Biochemist: The target is the sublancin immunity protein SunI-like PH domain-containing protein from Bacillus.

Target sequence: MKEIEIIKSIEKIAITWQSATINIPLEDIIEVNKNNTLKNTAKAVEIGNKFKHSETIFIRTKKLDYILFTTNKLTLLNKIKF

Starting antibody Fv, with heavy (HC) and light (LC) chains each numbered sequentially: VH: DVQLQESGPSLVKPSQTLSLTCSVTGDSFIIGPLSWIRKFPGNRLEYMGYVINEGRTRYNPSLKSRISITRDTSKNQYYLDLNSVTTEDTATYYCANRPVLYWGQGTLVTVSA VL: DIVLTQSPATLSVTPGNSVSLSCRASQSVGNLIHWYQQKSHESPRLLIKFTDELDSGIPSRFSGSGSGTDFTLSINSVETEDFGMYFCQQFYSHLDTFGGGTKLEIK

Structural biologist: All structures and binding effects here are computed, not measured.

Biochemist: The first step combines HC I30L, G55R and R98K with LC N31R. What happens?

Structural biologist: The set is predicted to bind better and becomes the working design. HC Arg98, in CDR-H3, hydrogen-bonds to the backbone of target Glu27; lysine loses that bond here and still sits near the positive target Lys62. HC residue 30 only grazes target Phe82 either way, and neither new arginine finds a steady partner. LC His94 gains packing on target Glu27, but the contacts don't clearly explain the improvement.

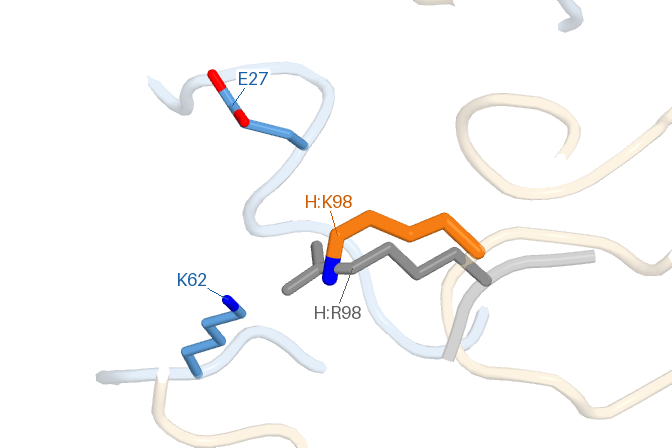
HC R98K near target Glu27 and Lys62, with the old side chain gray, the new one orange and target residues blue. Dashes in these pictures mark polar contacts in a single prediction; the discussion ignores those that don't recur across predictions.

Biochemist: What about HC L101Y, also in CDR-H3?

Structural biologist: It is predicted to be neutral and isn't kept. Leucine packs against target Glu31, and tyrosine does the same while adding a hydrogen bond. That bond may only repay the cost of stripping water from the polar groups.

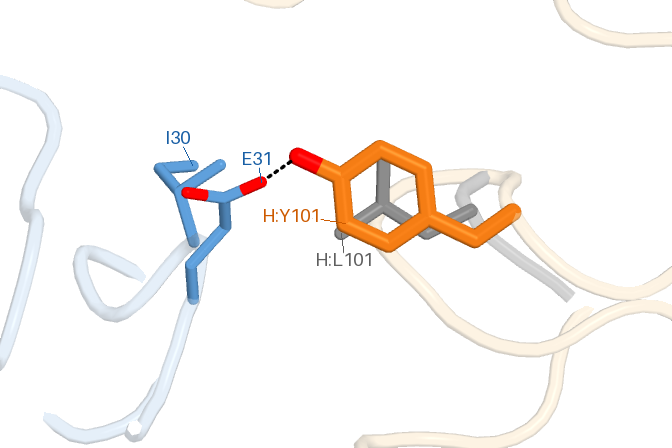
HC L101Y with target Ile30 and Glu31.

Biochemist: And LC K49Y, in the framework?

Structural biologist: The calculation disfavors it, so lysine stays. LC Lys49 forms a salt bridge with target Glu31, although it lies near target Arg60. Tyrosine hydrogen-bonds to Glu31 and packs on it and target Lys34, but probably cannot replace the charge pairing. Other contacts shift too, with LC Ser93 losing its backbone hydrogen bond to target Lys62.

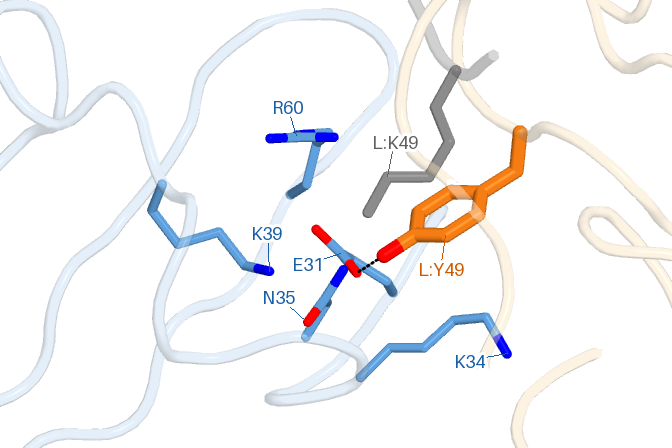
LC K49Y with target Glu31, Lys34, Asn35, Lys39 and Arg60.

Biochemist: How do HC Y50L and I52T fare in CDR-H2?

Structural biologist: They are predicted to bind far worse and are dropped. HC Tyr50 packs against and hydrogen-bonds to target Glu27, while HC Ile52 covers target Leu26 and Glu27. The variant has no reliable modelled placement, so its contacts are unknown. Losing a hydroxyl and nonpolar surface against this helix could plausibly explain the result.

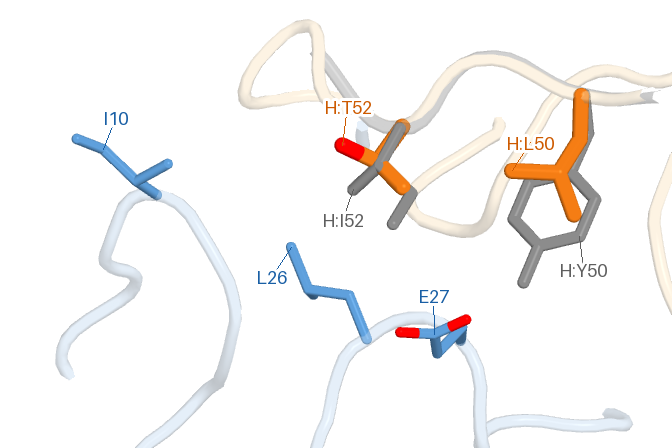
HC Y50L and I52T, laid onto the earlier design's pose, with target Ile10, Leu26 and Glu27.

Biochemist: What does LC S56A do in CDR-L2?

Structural biologist: It is predicted to be neutral, leaving the working design unchanged. Serine only brushes target Asn35 and alanine has no lasting contact, so there seems little to lose.

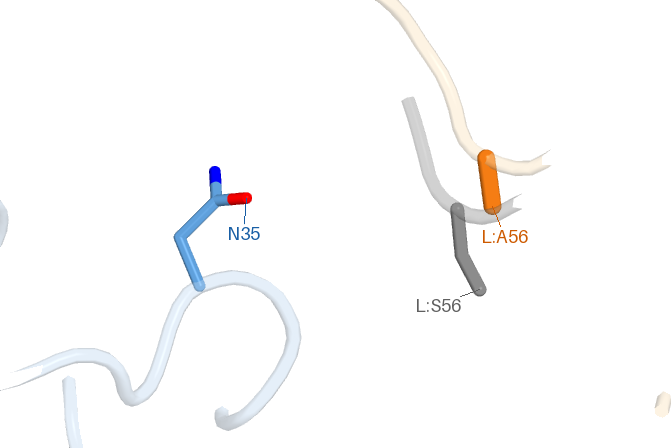
LC S56A beside target Asn35.

Biochemist: Next come LC D55H and F91Q together.

Structural biologist: That pair is predicted to be deleterious and is set aside. LC Asp55 hydrogen-bonds to target Asn35, which histidine doesn't. LC Phe91, in CDR-L3, packs on target Ile30 and hydrogen-bonds through its backbone to target Lys62, whereas glutamine scarcely reaches either. A polar amide is probably a poor partner for isoleucine, though both mutations may contribute.

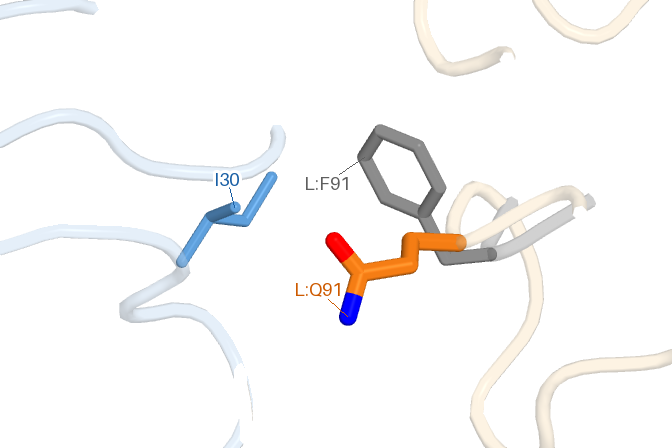
LC F91Q beside target Ile30.

Biochemist: And LC S56T?

Structural biologist: The calculation shows no real preference, so serine remains. Threonine turns the glancing contact with target Asn35 into a hydrogen bond. Since alanine is also tolerated, this position appears to contribute little.

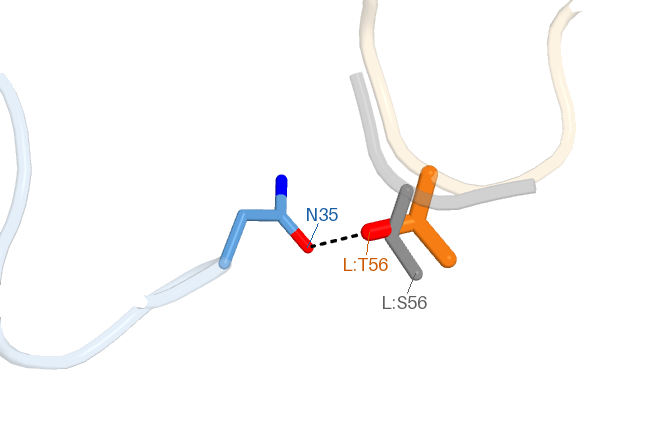
LC S56T beside target Asn35.

Biochemist: What about LC F50M with E53T, both in CDR-L2?

Structural biologist: They are predicted to bind worse and aren't adopted. LC Phe50 packs on target Ile30 and Arg60, but methionine keeps only Ile30. LC Glu53 forms a salt bridge with Arg60, which threonine merely skims. Both mutations withdraw from the same arginine, a likely cause of the decline.

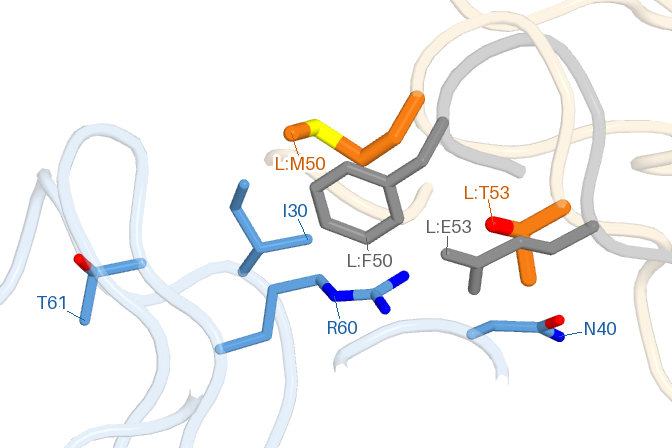
LC F50M and E53T with target Ile30, Asn40, Arg60 and Thr61.

Biochemist: How does LC F91V do alone?

Structural biologist: It is disfavored by the calculation, so phenylalanine stays. Valine loses both the packing on target Ile30 and the backbone bond to target Lys62, although neighboring LC Tyr92 picks up such a bond. Being hydrophobic seems insufficient here without the reach of a ring.

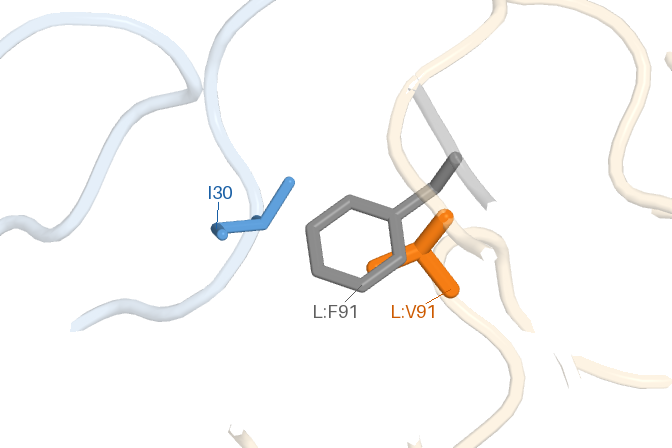
LC F91V beside target Ile30.

Biochemist: Now HC P99A together with HC L101Y?

Structural biologist: This pair is predicted to be beneficial and joins the working design. Alanine preserves proline's packing on target Ile30. Where leucine packs only on target Glu31, tyrosine now covers Ile30 too and hydrogen-bonds to Glu31. HC Arg55 also gains packing on target Ile10. Because L101Y alone is neutral, P99A seems to matter, perhaps by freeing the loop to seat the tyrosine, though it isn't tested alone.

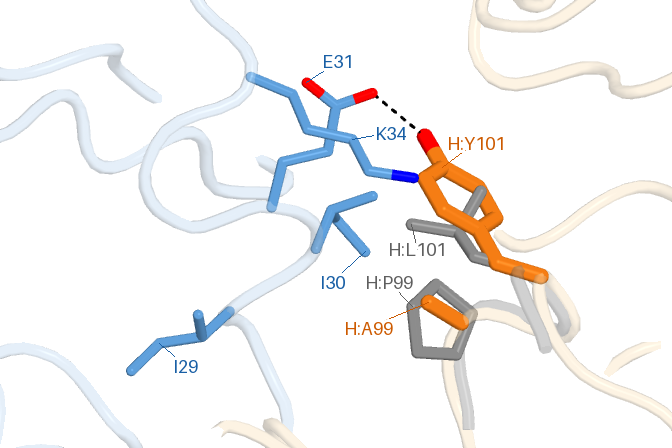
HC P99A and L101Y with target Ile29, Ile30, Glu31 and Lys34.

Biochemist: What follows from HC R56Y and Y101F plus LC F91R and S93N?

Structural biologist: The combination is predicted to be strongly deleterious and is discarded. At HC 56, tyrosine trades a salt bridge with target Glu11 for a hydrogen bond and packing on it and target Ile10. HC Phe101 loses the Glu31 hydrogen bond and the Ile30 contact, and LC Arg91 hardly reaches Ile30. Both LC positions lose their backbone bonds to target Lys62. Uncovering Ile30 from two sides may be costly, but no single mutation can be blamed.

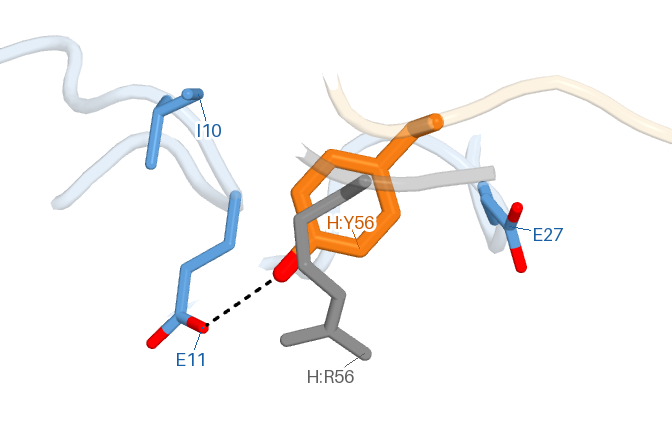
HC R56Y with target Ile10, Glu11 and Glu27.

Biochemist: And HC G32L and R58N with LC F50I and D52Y?

Structural biologist: These are predicted to bind worse, so none is retained. HC Leu32 packs on target Phe82, which glycine only grazes. However, HC Asn58 gives up arginine's salt bridge with target Glu27, and LC Ile50 keeps target Arg60 but loses Ile30. LC residue 52 has no steady contact either way. The losses presumably outweigh the added packing.

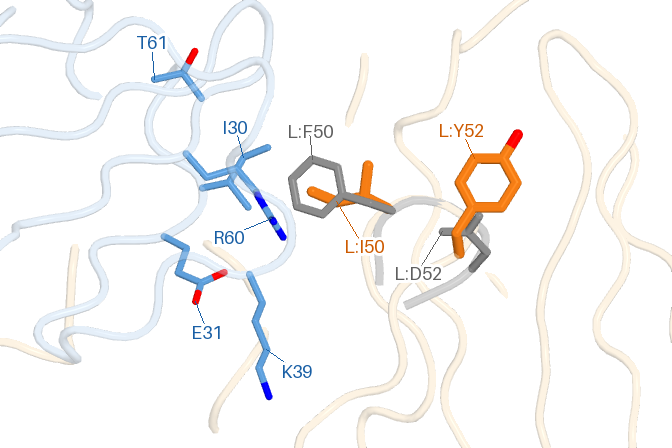
LC F50I and D52Y with target Ile30, Glu31, Lys39, Arg60 and Thr61.

Biochemist: What does LC F50H do by itself?

Structural biologist: The calculation strongly disfavors it, and phenylalanine is kept. Histidine packs on target Arg60 and even hydrogen-bonds to it, but leaves target Ile30. Methionine and isoleucine also hold only one of the two, which suggests that this position needs a nonpolar ring broad enough to span both.

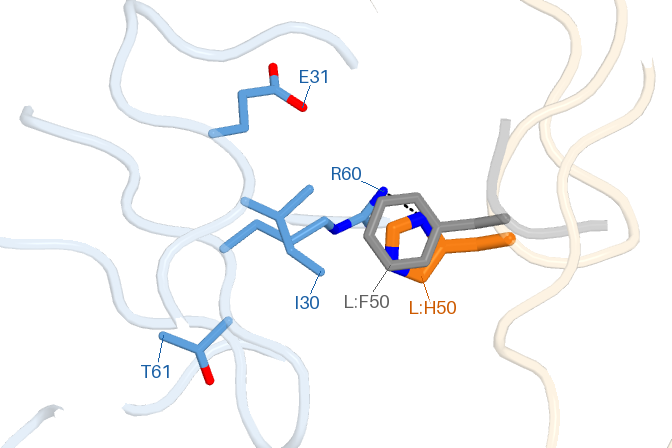
LC F50H with target Ile30, Glu31, Arg60 and Thr61.

Biochemist: How about HC R56L in CDR-H2?

Structural biologist: It is predicted to bind better and enters the working design. Arginine's salt bridge with target Glu11 gives way to leucine packing on target Glu11, Leu26 and Glu27. An exposed salt bridge can be worth little, and covering Leu26 and the glutamates' carbon stems probably gains more. The earlier tyrosine doesn't pack on Leu26, though its companion mutations obscure the comparison.

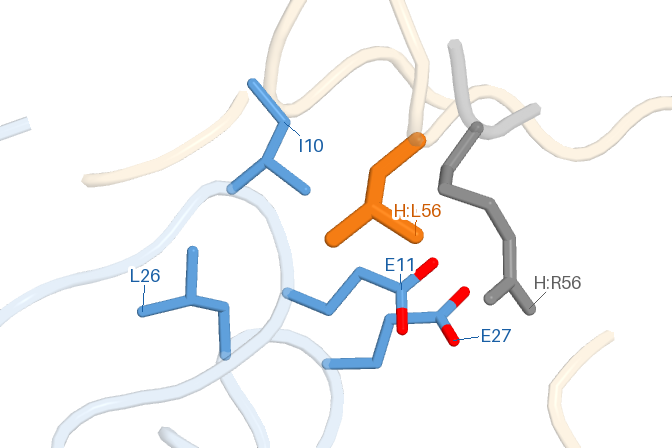
HC R56L with target Ile10, Glu11, Leu26 and Glu27.

Biochemist: Then HC F29I and R55T with LC L32D and Y92V?

Structural biologist: That set is predicted to bind much worse and isn't carried forward. HC Phe29, in CDR-H1, packs on target Leu77 and Lys81, while isoleucine only brushes target Val32 and Lys34. HC Thr55 loses target Ile10. LC Asp32 loses leucine's packing on target Lys62, with no salt bridge in return, and LC Val92 loses a faint contact there. HC Leu56 also leaves target Leu26 and Glu27, so the cost may be spread widely.

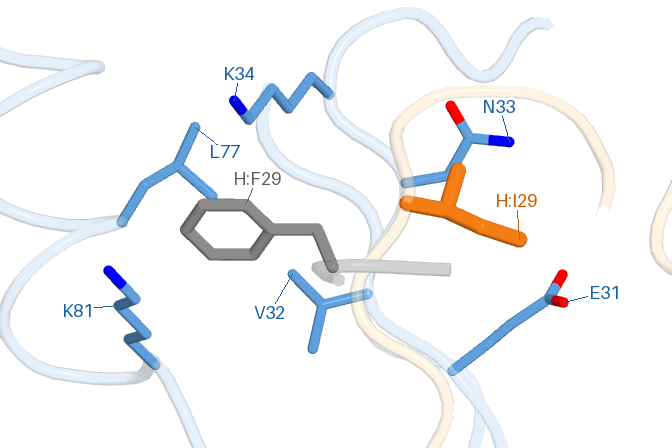
HC F29I with target Glu31, Val32, Asn33, Lys34, Leu77 and Lys81.

Biochemist: And LC F50I paired with F91W?

Structural biologist: The pair is predicted to be deleterious, and both phenylalanines stay. Isoleucine again holds target Arg60 without Ile30. Tryptophan maintains packing on Ile30 but loses the backbone bond to target Lys62. The larger ring doesn't rescue the pair, though its own effect remains uncertain.

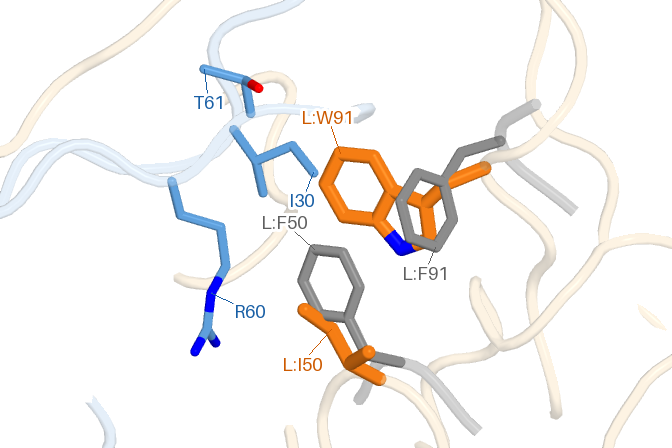
LC F50I and F91W with target Ile30, Arg60 and Thr61.

Biochemist: Which design is best overall?

Structural biologist: The one carrying HC I30L, G55R, R56L, R98K, P99A and L101Y with LC N31R. It is predicted to bind far better than the start, with moderate confidence in the modelled interface.

Its sequence: VH: DVQLQESGPSLVKPSQTLSLTCSVTGDSFLIGPLSWIRKFPGNRLEYMGYVINERLTRYNPSLKSRISITRDTSKNQYYLDLNSVTTEDTATYYCANKAVYYWGQGTLVTVSA VL: DIVLTQSPATLSVTPGNSVSLSCRASQSVGRLIHWYQQKSHESPRLLIKFTDELDSGIPSRFSGSGSGTDFTLSINSVETEDFGMYFCQQFYSHLDTFGGGTKLEIK

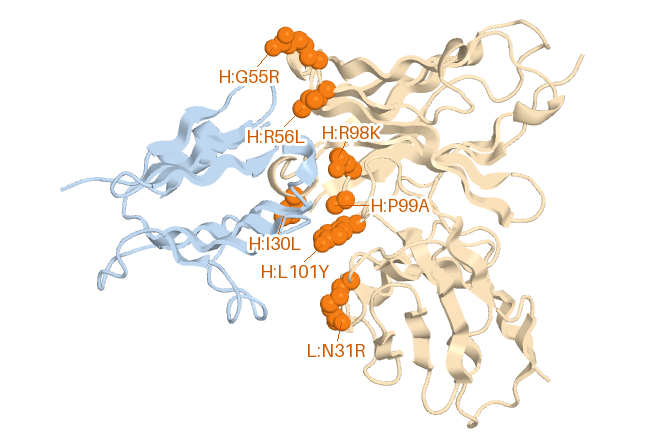
The final complex, with target pale blue, binder pale orange and side chains that differ from the start as orange spheres.

Biochemist: What does this target want from a binder?

Structural biologist: The predictions favor nonpolar cover on target Ile30, supplied by LC Phe50 and Phe91 and HC Ala99 and Tyr101. Around target Leu26 and Glu27, they favor leucine at HC 56, in a setting where HC Ile52 adds packing, HC Tyr50 a hydrogen bond and HC Arg58 a salt bridge. HC Lys98 also bonds to the Glu27 backbone in the final model.

Target Arg60 appears to suit LC Phe50's ring and LC Glu53's negative charge, while target Lys62 bonds to the CDR-L3 backbone. HC Phe29 covers target Leu77 and Lys81. Many of these positions change only in groups, so their individual importance is inferred.

The calculations argue against smaller or more polar residues at LC 50 and 91, tyrosine at LC 49, and trimming HC 50 and 52 together. An extra hydrogen bond alone brings no predicted gain at HC 101 or LC 56, whereas broader packing accompanies the gains at HC 56 and in CDR-H3.